Q: What is the target, and how does the starting design sit on it?

A: The target is a response regulatory domain-containing protein from Sphingomonadaceae, possibly just one domain of it.

Target sequence: MSDALENKHVLIVEDEYFIASDLKKSLAAKGAHIVGPVGDLVGGLRLADSERVDAAILDVNLGGSNSYPLADRLAEREVPHIFVTGYDGWSMPEQYQHTPRISKPFCVTQVIKMIEDLFETGSP

Starting antibody Fv: VH: QVQLQQSGAELMKPGASVKISCKATGYNFNRYAIEWVKQRPGHGLEWIGEIIIVFGIAHYNEKFKGKATFTADKSSNTAYMQLSSLTSEDSAVYYCARKRIWSRKGFDYWGQGTSVTVSS VL: DIKMTQSPSSMYASLGERVTITCKASQDINDYLNWFQQKPGKSPKTLIYRADNLADGVPSRFSGSGSGQDYSLTISSLEYEDMGIYYCLQYYSLLSTFGSGTKLEIK

Backbone model:
């Protein structure tokens, strides 16, 4: 039984309410504290600056902007994050292609597993 | 303290395969990539590729596709590189190095190297 | 692939001299550049990350500079222990690439 997400603070930046709600519910059921969700870059940056964030799930496309500035802010703080992408994932700048990503449409359990893996300890 | 401990030297015949290990200690293995680097005697460093540990996703230098294969065992904190169809061109020291995926700090710690010698 | 052109390929310098090694990328790499030192028979050691940040435990006589395509490593006052081969690496793209190396010797 994994408790990897217990008391971890997870930021969700996703502009589709249905997707954001499913992610929030599923992560919270695993014991995570959800930061957001918010649907825009400005809200995401504000939360990243003002709240404890242990990991983040970022939609690349935020309706007229992208989440790359937020990814940069999180990288400065060494906060793990993953992208969820639609078709625009094909055009990601090279510097962001190293970041783990999941293509839309996705299974919420796949995202949950990826986030859990970020907090699992390996053998010494 | 961060350490990458590689397996010992290998003396191989042409056409064989070899598997080199890189055991990580002192940090969260799942938050990093392991980079693989080749250095032939008297030559510079050549990037082979990387494996992103948490997701098992590998990226390869095109020159090494079909030659090198990366795997990792999260439970033992060990990354592996297999080199197939060995030739004299594969005789080199092979290094593993650590890269934090999200911090943009590049390669920070290196293993001690594994010498592979392919005899004719 | 992003080509890294490193110069000079080798050089001699006296103790206490200021030494500068350069690395030119074939495109803008947004400061995603490492500098490494490799002493004979040893694995590489990271000196600089993100073009101008000193890695932990590296003496302050080492510094990095540059932006865009043009980068430099400077040793402000050369010491005997600084002999070795120096490499740059871009890690901007998925396909990382090394410069060809600069061998530094004391004359």
């Amino acid at each position: 039984m994994s408790d990897a997400l217990e008391n971890k603070h997870v930021l969700i930046v996703e502009d589709e309410y249905f997707i954001a709600s499913d992610l929030k519910k599923s992560l919270a059921a695993k014991g995570a504290h959800i930061v957001g969700p918010v649907g825009d870059l400005v809200g995401g940056l504000r939360l990243a600056d003002s709240e404890r964030v242990d990991a983040a799930i970022l939609d690349v496309n935020l309706g007229g902007s992208n989440s790359y500035p937020l990814a940069d802010r999180l990288a400065e703080r060494e906060v793990p994050h993953i992208f969820v992408t639609g078709y625009d994932g094909w055009s990601m700048p090279e510097q962001y292609q190293h970041t783990p990503r999941i293509s839309k449409p996705f299974c919420v359990t796949q995202v949950i597993k990826m986030i859990e893996d970020l907090f699992e300890t390996g053998s010494p | 303290q961060v350490q990458l401990q590689q397996s010992g030297a290998e003396l191989m015949k042409p056409g064989a395969s070899v598997k080199i290990s890189c055991k990580a200690t002192g940090y969260n293995f799942n938050r990093y990539a392991i980079e693989w680097v080749k250095q032939r005697p008297g030559h510079g460093l050549e990037w082979i590729g990387e494996i992103i540990i948490v997701f098992g996703i590998a990226h390869y230098n095109e020159k090494f596709k079909g030659k090198a294969t990366f795997t990792a065992d999260k439970s033992s904190n060990t990354a592996y590189m297999q080199l197939s169809s060995l030739t004299s061109e594969d005789s080199a020291v092979y290094y593993c190095a650590r890269k934090r995926i999200w911090s943009r700090k590049g390669f920070d710690y290196w293993g001690q190297g594994t010498s592979v010698t392919v005899s004719s | 692939d992003i080509k890294m052109t490193q110069s000079p390929s080798s050089m001699y310098a006296s103790l206490g001299e200021r030494v500068t090694i350069t690395c030119k990328a074939s495109q803008d790499i947004n400061d995603y550049l490492n500098w490494f030192q490799q002493k004979p028979g040893k694995s590489p050691k990271t000196l600089i990350y993100r073009a101008d940040n000193l890695a932990d435990g590296v003496p302050s006589r080492f510094s990095g500079s540059g932006s865009g395509q043009d980068y430099s490593l400077t040793i402000s006052s050369l010491e005997y222990e600084d002999m070795g081969i120096y490499y740059c690496l871009q890690y901007y793209s998925l396909l990382s690439t090394f410069g060809s190396g600069t061998k530094l010797e004391i004359k």

Numbering is sequential along each chain. Structures and changes in binding all come from a prediction model's assessment of each interface, and none is measured.

VH CDR-H3 lies across the target, with W102 against target P80, H81, P100 and L118, and basic side chains pairing with target D72 and E78. VH F55 covers target I82, P100 and M114, while VL CDR-L3 meets target E94, Q97 and H98. This design is the initial reference, the best so far, on which variants are built and against which they are judged.

Q: What does Y to K at VL position 32 do?

A: Computed binding goes down. This CDR-L1 tyrosine only grazes target Q95, and with lysine the model cannot place the antibody reliably. So faint a contact hardly explains the result, though the ring may support neighbouring loops.

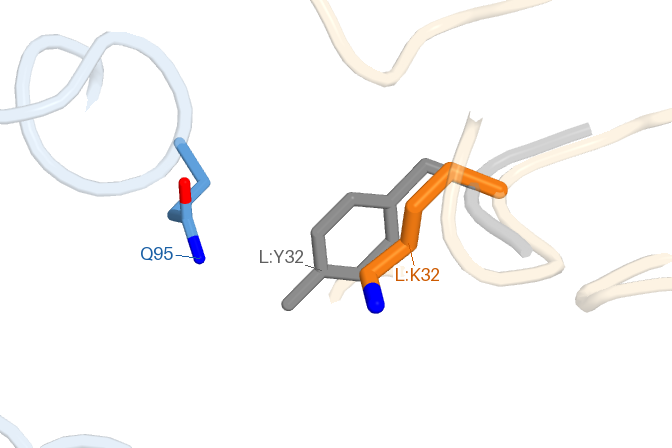
The VL Y to K swap at position 32 near target Q95, with the old side chain gray, the new one orange and target residues blue. These views use one predicted model apiece and draw its polar contacts as dashes; the discussion ignores those that don't recur across predictions.

Q: And R to S at VH position 31?

A: It is predicted to bind worse. In CDR-H1, the arginine rests on target P80 and hydrogen-bonds to the backbone of target L118. The serine variant has no dependable binding geometry, perhaps because the side chain is too short to span that surface.

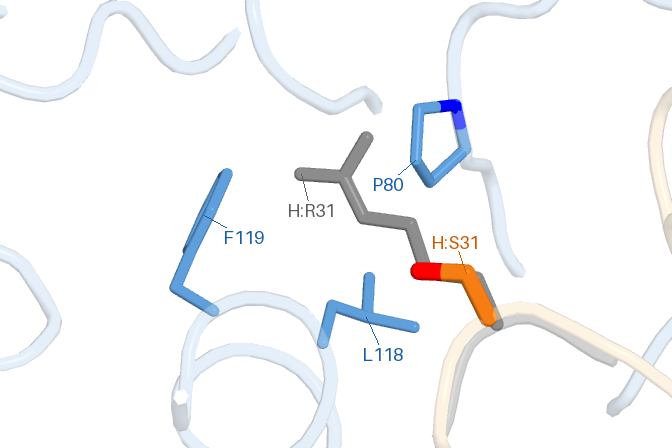
The VH R to S swap at position 31, with target P80, L118 and F119.

Q: How about Y to L at VL position 91?

A: This swap is expected to reduce affinity, so the starting design remains the reference. The CDR-L3 tyrosine just brushes target H98, and with leucine the arrangement of the complex becomes uncertain. Direct contacts offer little explanation.

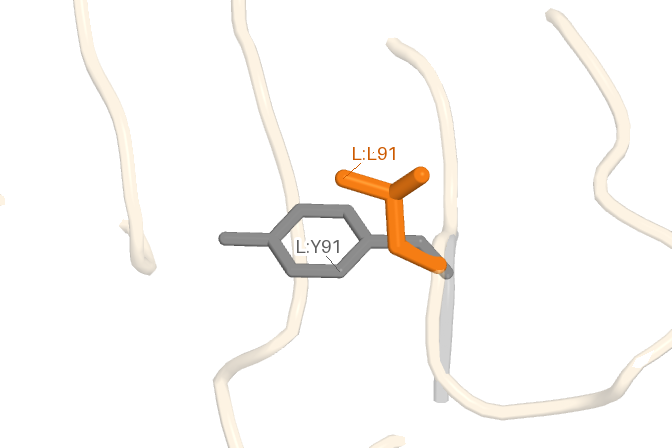
The VL Y to L swap at position 91, with no target residue close enough to be drawn.

Q: What happens with K to R at VH position 99?

A: Computed binding goes up sharply, and this becomes the reference. Yet the CDR-H3 lysine hydrogen-bonds to target H98, whereas arginine scarcely reaches it.

The gains lie elsewhere: VH F55 adds packing on target L118, VH S103 hydrogen-bonds to target E78, and VH R104 forms a salt bridge with target E76. Meanwhile VH N30 and K74 let go of target D117. Arginine may help indirectly, by changing how this version of the antibody settles on the target.

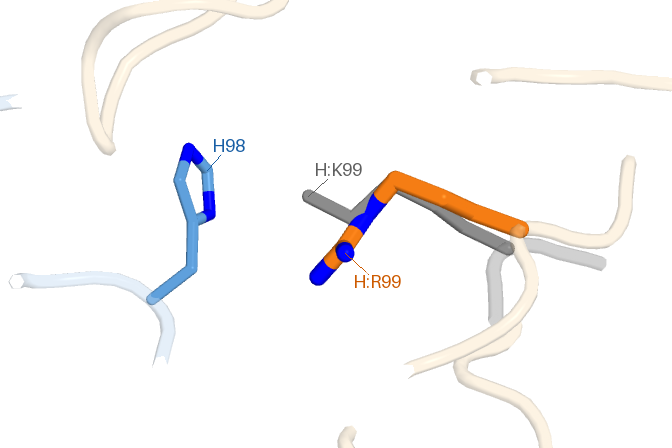
The VH K to R swap at position 99, with target H98.

Q: What about R to M at VH position 99 together with S to T at VH position 103?

A: The pair is predicted to diminish binding and is dropped. Methionine makes no lasting target contact, and threonine still lies against target E78 but lacks serine's hydrogen bond. VH I101 gains packing on target P100, but the VH F55 contact with target L118 and the VH R104 bridge to target E76 disappear. Either swap could be responsible.

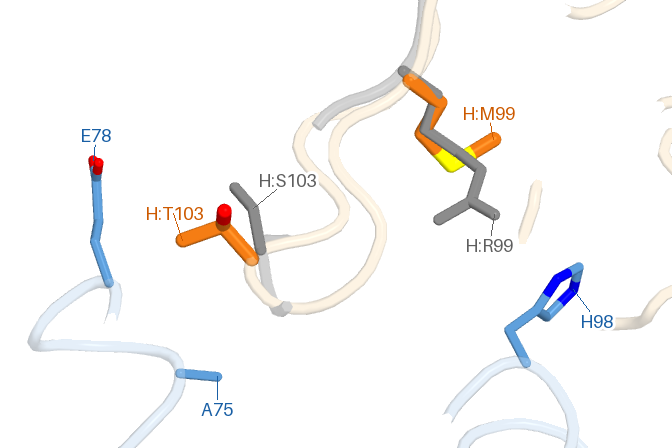
The VH swaps S to T at position 103 and R to M at position 99, with target A75, E78 and H98.

Q: How does R to Y at VH position 31 fare with R to V at VL position 50?

A: Predicted binding is about the same, so the reference stands. Tyrosine reproduces arginine's packing on target P80 and its bond to the target L118 backbone. Given the serine result, reach and hydrogen bonding seem to matter more here than charge.

In CDR-L2, valine gives up arginine's salt bridge with target E76. VH R104 loses its bridge there too, while VH R100 gains a bond to the target E78 backbone.

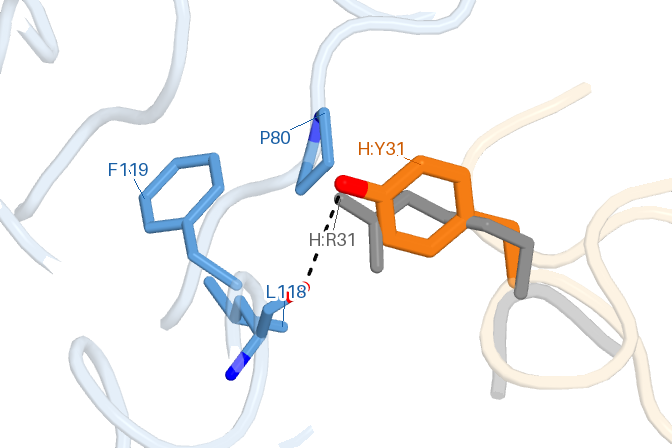
The VH R to Y swap at position 31, with target P80, L118 and F119.

Q: And R to Y at VH position 104?

A: Expected affinity hardly moves, and the swap is not kept. This CDR-H3 residue trades a salt bridge with target E76 for packing against target A75 and E76. A ring lying on that helix appears to be worth about as much as an ion pair, which water weakens at a protein surface.

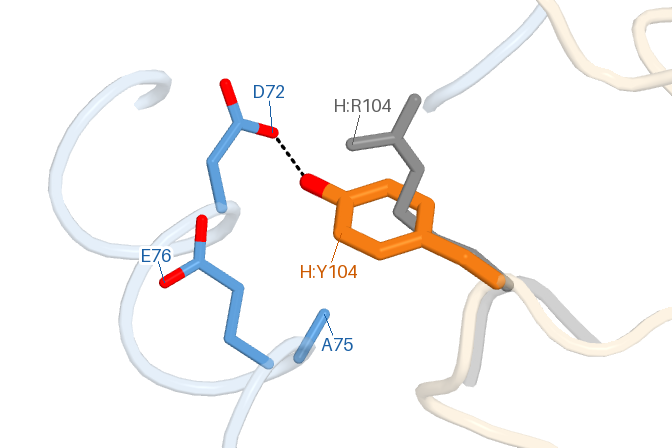
The VH R to Y swap at position 104, with target D72, A75 and E76.

Q: What does R to L at VH position 100 do?

A: The variant is less likely to bind, by the model, and is set aside. Both side chains lie against target E78, but only arginine can form the salt bridge. VH S103 also loses its hydrogen bond to that glutamate, and a new bond from VH R99 to target H98 does not compensate. Target E78 seems to need polar partners as well as cover.

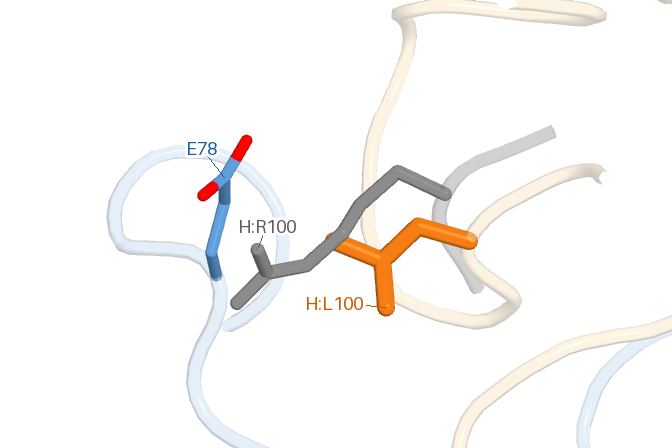
The VH R to L swap at position 100, with target E78.

Q: What about I to Q at VH position 52 combined with R to Y at VH position 104?

A: Together they are predicted to boost binding, and both enter the reference. In CDR-H2, isoleucine only skims target H98, whereas glutamine's amide hydrogen-bonds to its backbone. The tyrosine again replaces the bridge to target E76 with packing on target A75 and E76, and now also bonds to the target D72 backbone. Since tyrosine alone is neutral, the gain probably depends on glutamine, by itself or in cooperation with the ring.

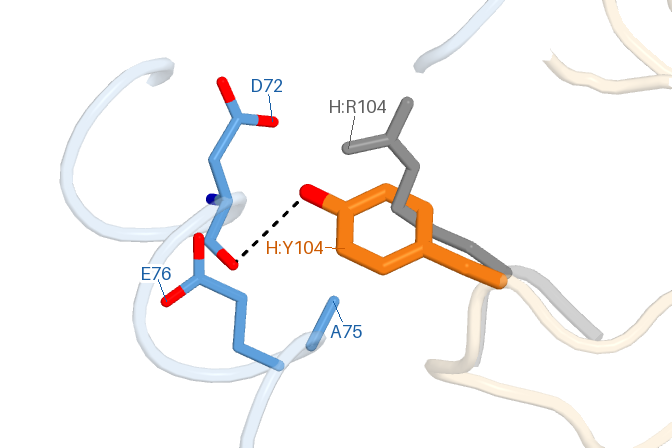
The VH R to Y swap at position 104, with target D72, A75 and E76.

Q: How do I to P at VH position 53 and S to W at VL position 96 fare?

A: This variant is predicted to bind better and takes over as the reference. Neither residue at VH position 53 holds a target contact, though proline could stiffen CDR-H2. In CDR-L3, serine has no steady partner, while the much larger tryptophan packs on target H98.

VH W47 also closes on that histidine, VH I57 meets target P100, and VH H59 bonds to the target Q97 backbone. VL Q27 and Y92 lose contacts with target E94, as does VL N30 with target Q95. Enclosing the histidine in aromatic rings is a plausible benefit, but neither swap is tested alone.

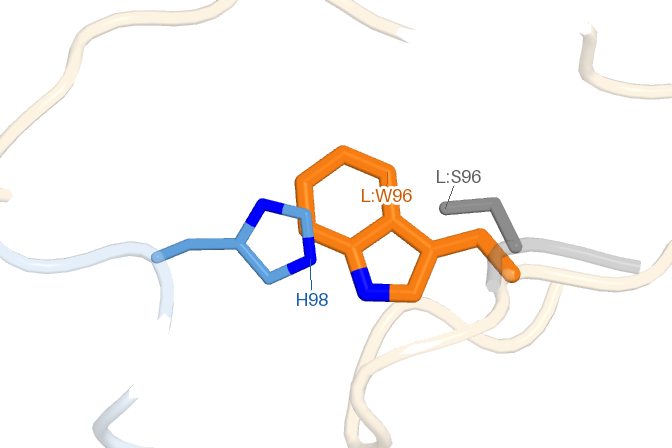
The VL S to W swap at position 96, with target H98.

Q: And S to G at VL position 93?

A: Computed binding stays level, as does the reference. This CDR-L3 serine rests on target E94, while glycine only grazes target E94 and H98. Neighbouring VL L94 picks up target Q97, which may offset the loss.

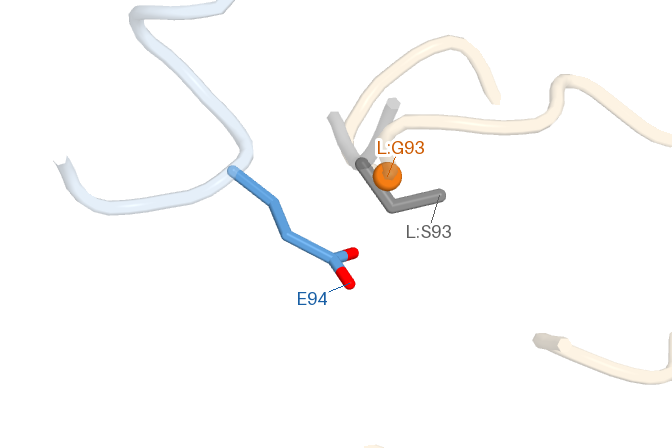
The VL S to G swap at position 93, with target E94.

Q: What happens with F to Y at VH position 55 and R to K at VH position 99?

A: The model predicts no real change in binding, and neither is adopted. Tyrosine keeps phenylalanine's packing on target P100, M114 and L118, loses target I82, and adds a hydrogen bond to the target M114 backbone. Lysine lacks even arginine's faint touch on target H98. Arginine's earlier advantage may matter less now that other residues hold the histidine, or tyrosine may mask its loss.

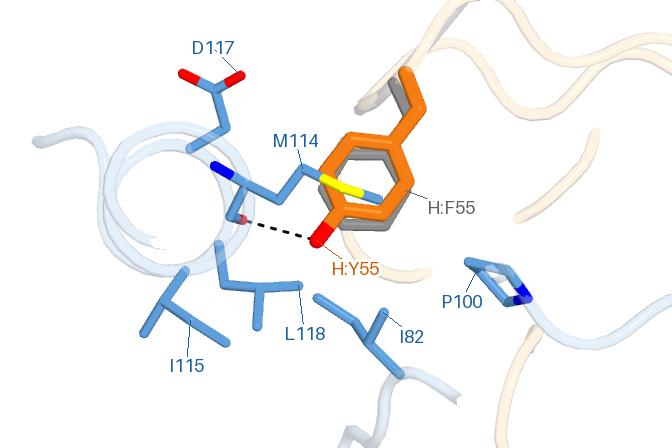
The VH F to Y swap at position 55, with target I82, P100, M114, I115, D117 and L118.

Q: How about F to V at VH position 55 with W to N at VH position 102?

A: Affinity is expected to be much the same, leaving the reference in place. Valine, still hydrophobic, retains target I82, P100 and M114 but misses L118. Asparagine gives up tryptophan's packing on target V79, P100 and L118, stays against P80 and H81, keeps the H81 backbone bond, and adds one to that side chain.

VH V54, I57 and R100 lose some packing, while VH N28 gains bonds to the backbone of target D117, L118 and E120. These polar contacts may balance the smaller hydrophobic surface.

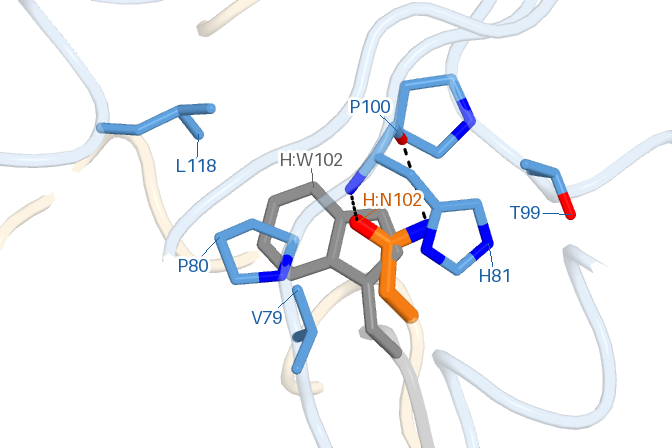
The VH W to N swap at position 102, with target V79, P80, H81, T99, P100 and L118.

Q: And F to S at VH position 55 with L to F at VL position 94?

A: Computed binding goes down steeply. Serine abandons phenylalanine's hydrophobic patch, barely reaching target R101 and M114. The new VL phenylalanine keeps leucine's packing and backbone bonds with target E94 and H98, and adds target Q97. VH R31, V54 and I57 lose packing, although VH N28 and N30 gain contacts around target D117.

Since variants with tyrosine or valine at VH position 55 hold up, the small polar serine is the likelier cause, though the pairing leaves that unproven.

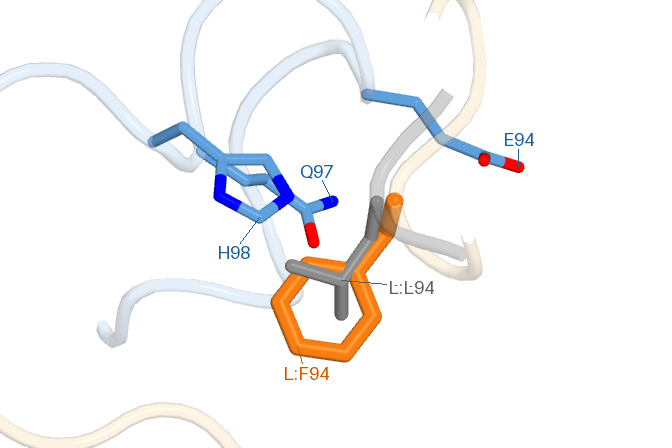
The VL L to F swap at position 94, with target E94, Q97 and H98.

Q: Which design comes out best overall?

A: The reference carrying VH Q52, P53, R99 and Y104 and VL W96. It is predicted to bind far better than the start, with a confidently modelled interface.

Final sequence: VH: QVQLQQSGAELMKPGASVKISCKATGYNFNRYAIEWVKQRPGHGLEWIGEIQPVFGIAHYNEKFKGKATFTADKSSNTAYMQLSSLTSEDSAVYYCARRRIWSYKGFDYWGQGTSVTVSS VL: DIKMTQSPSSMYASLGERVTITCKASQDINDYLNWFQQKPGKSPKTLIYRADNLADGVPSRFSGSGSGQDYSLTISSLEYEDMGIYYCLQYYSLLWTFGSGTKLEIK

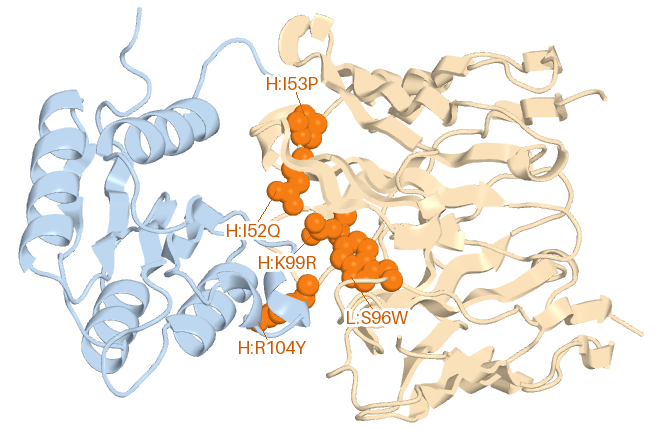
The whole final complex, with the target pale blue, the binder pale orange and side chains that differ from the start as orange spheres.

Q: What does this target want from a binder?

A: The predictions favor a hydrophobic side chain at VH position 55, covering target P100 and M114, and a long hydrogen-bonding one at VH position 31, reaching target P80 and L118. Target E78 suits charged and polar partners, supplied by VH R100, S103 and K105. Target H98 suits an aromatic enclosure from VH W47 and VL W96, with VH E50 and Q52 providing hydrogen bonds.

Arginine is the safest choice at VH position 99. VH position 102 bonds to the target H81 backbone with tryptophan or asparagine, and VH position 104 accepts arginine or tyrosine.

The predictions argue against serine at VH position 31 and probably 55, against removing the charge at VH position 100, and against casually replacing VL Y32 or Y91, however slight their contacts look.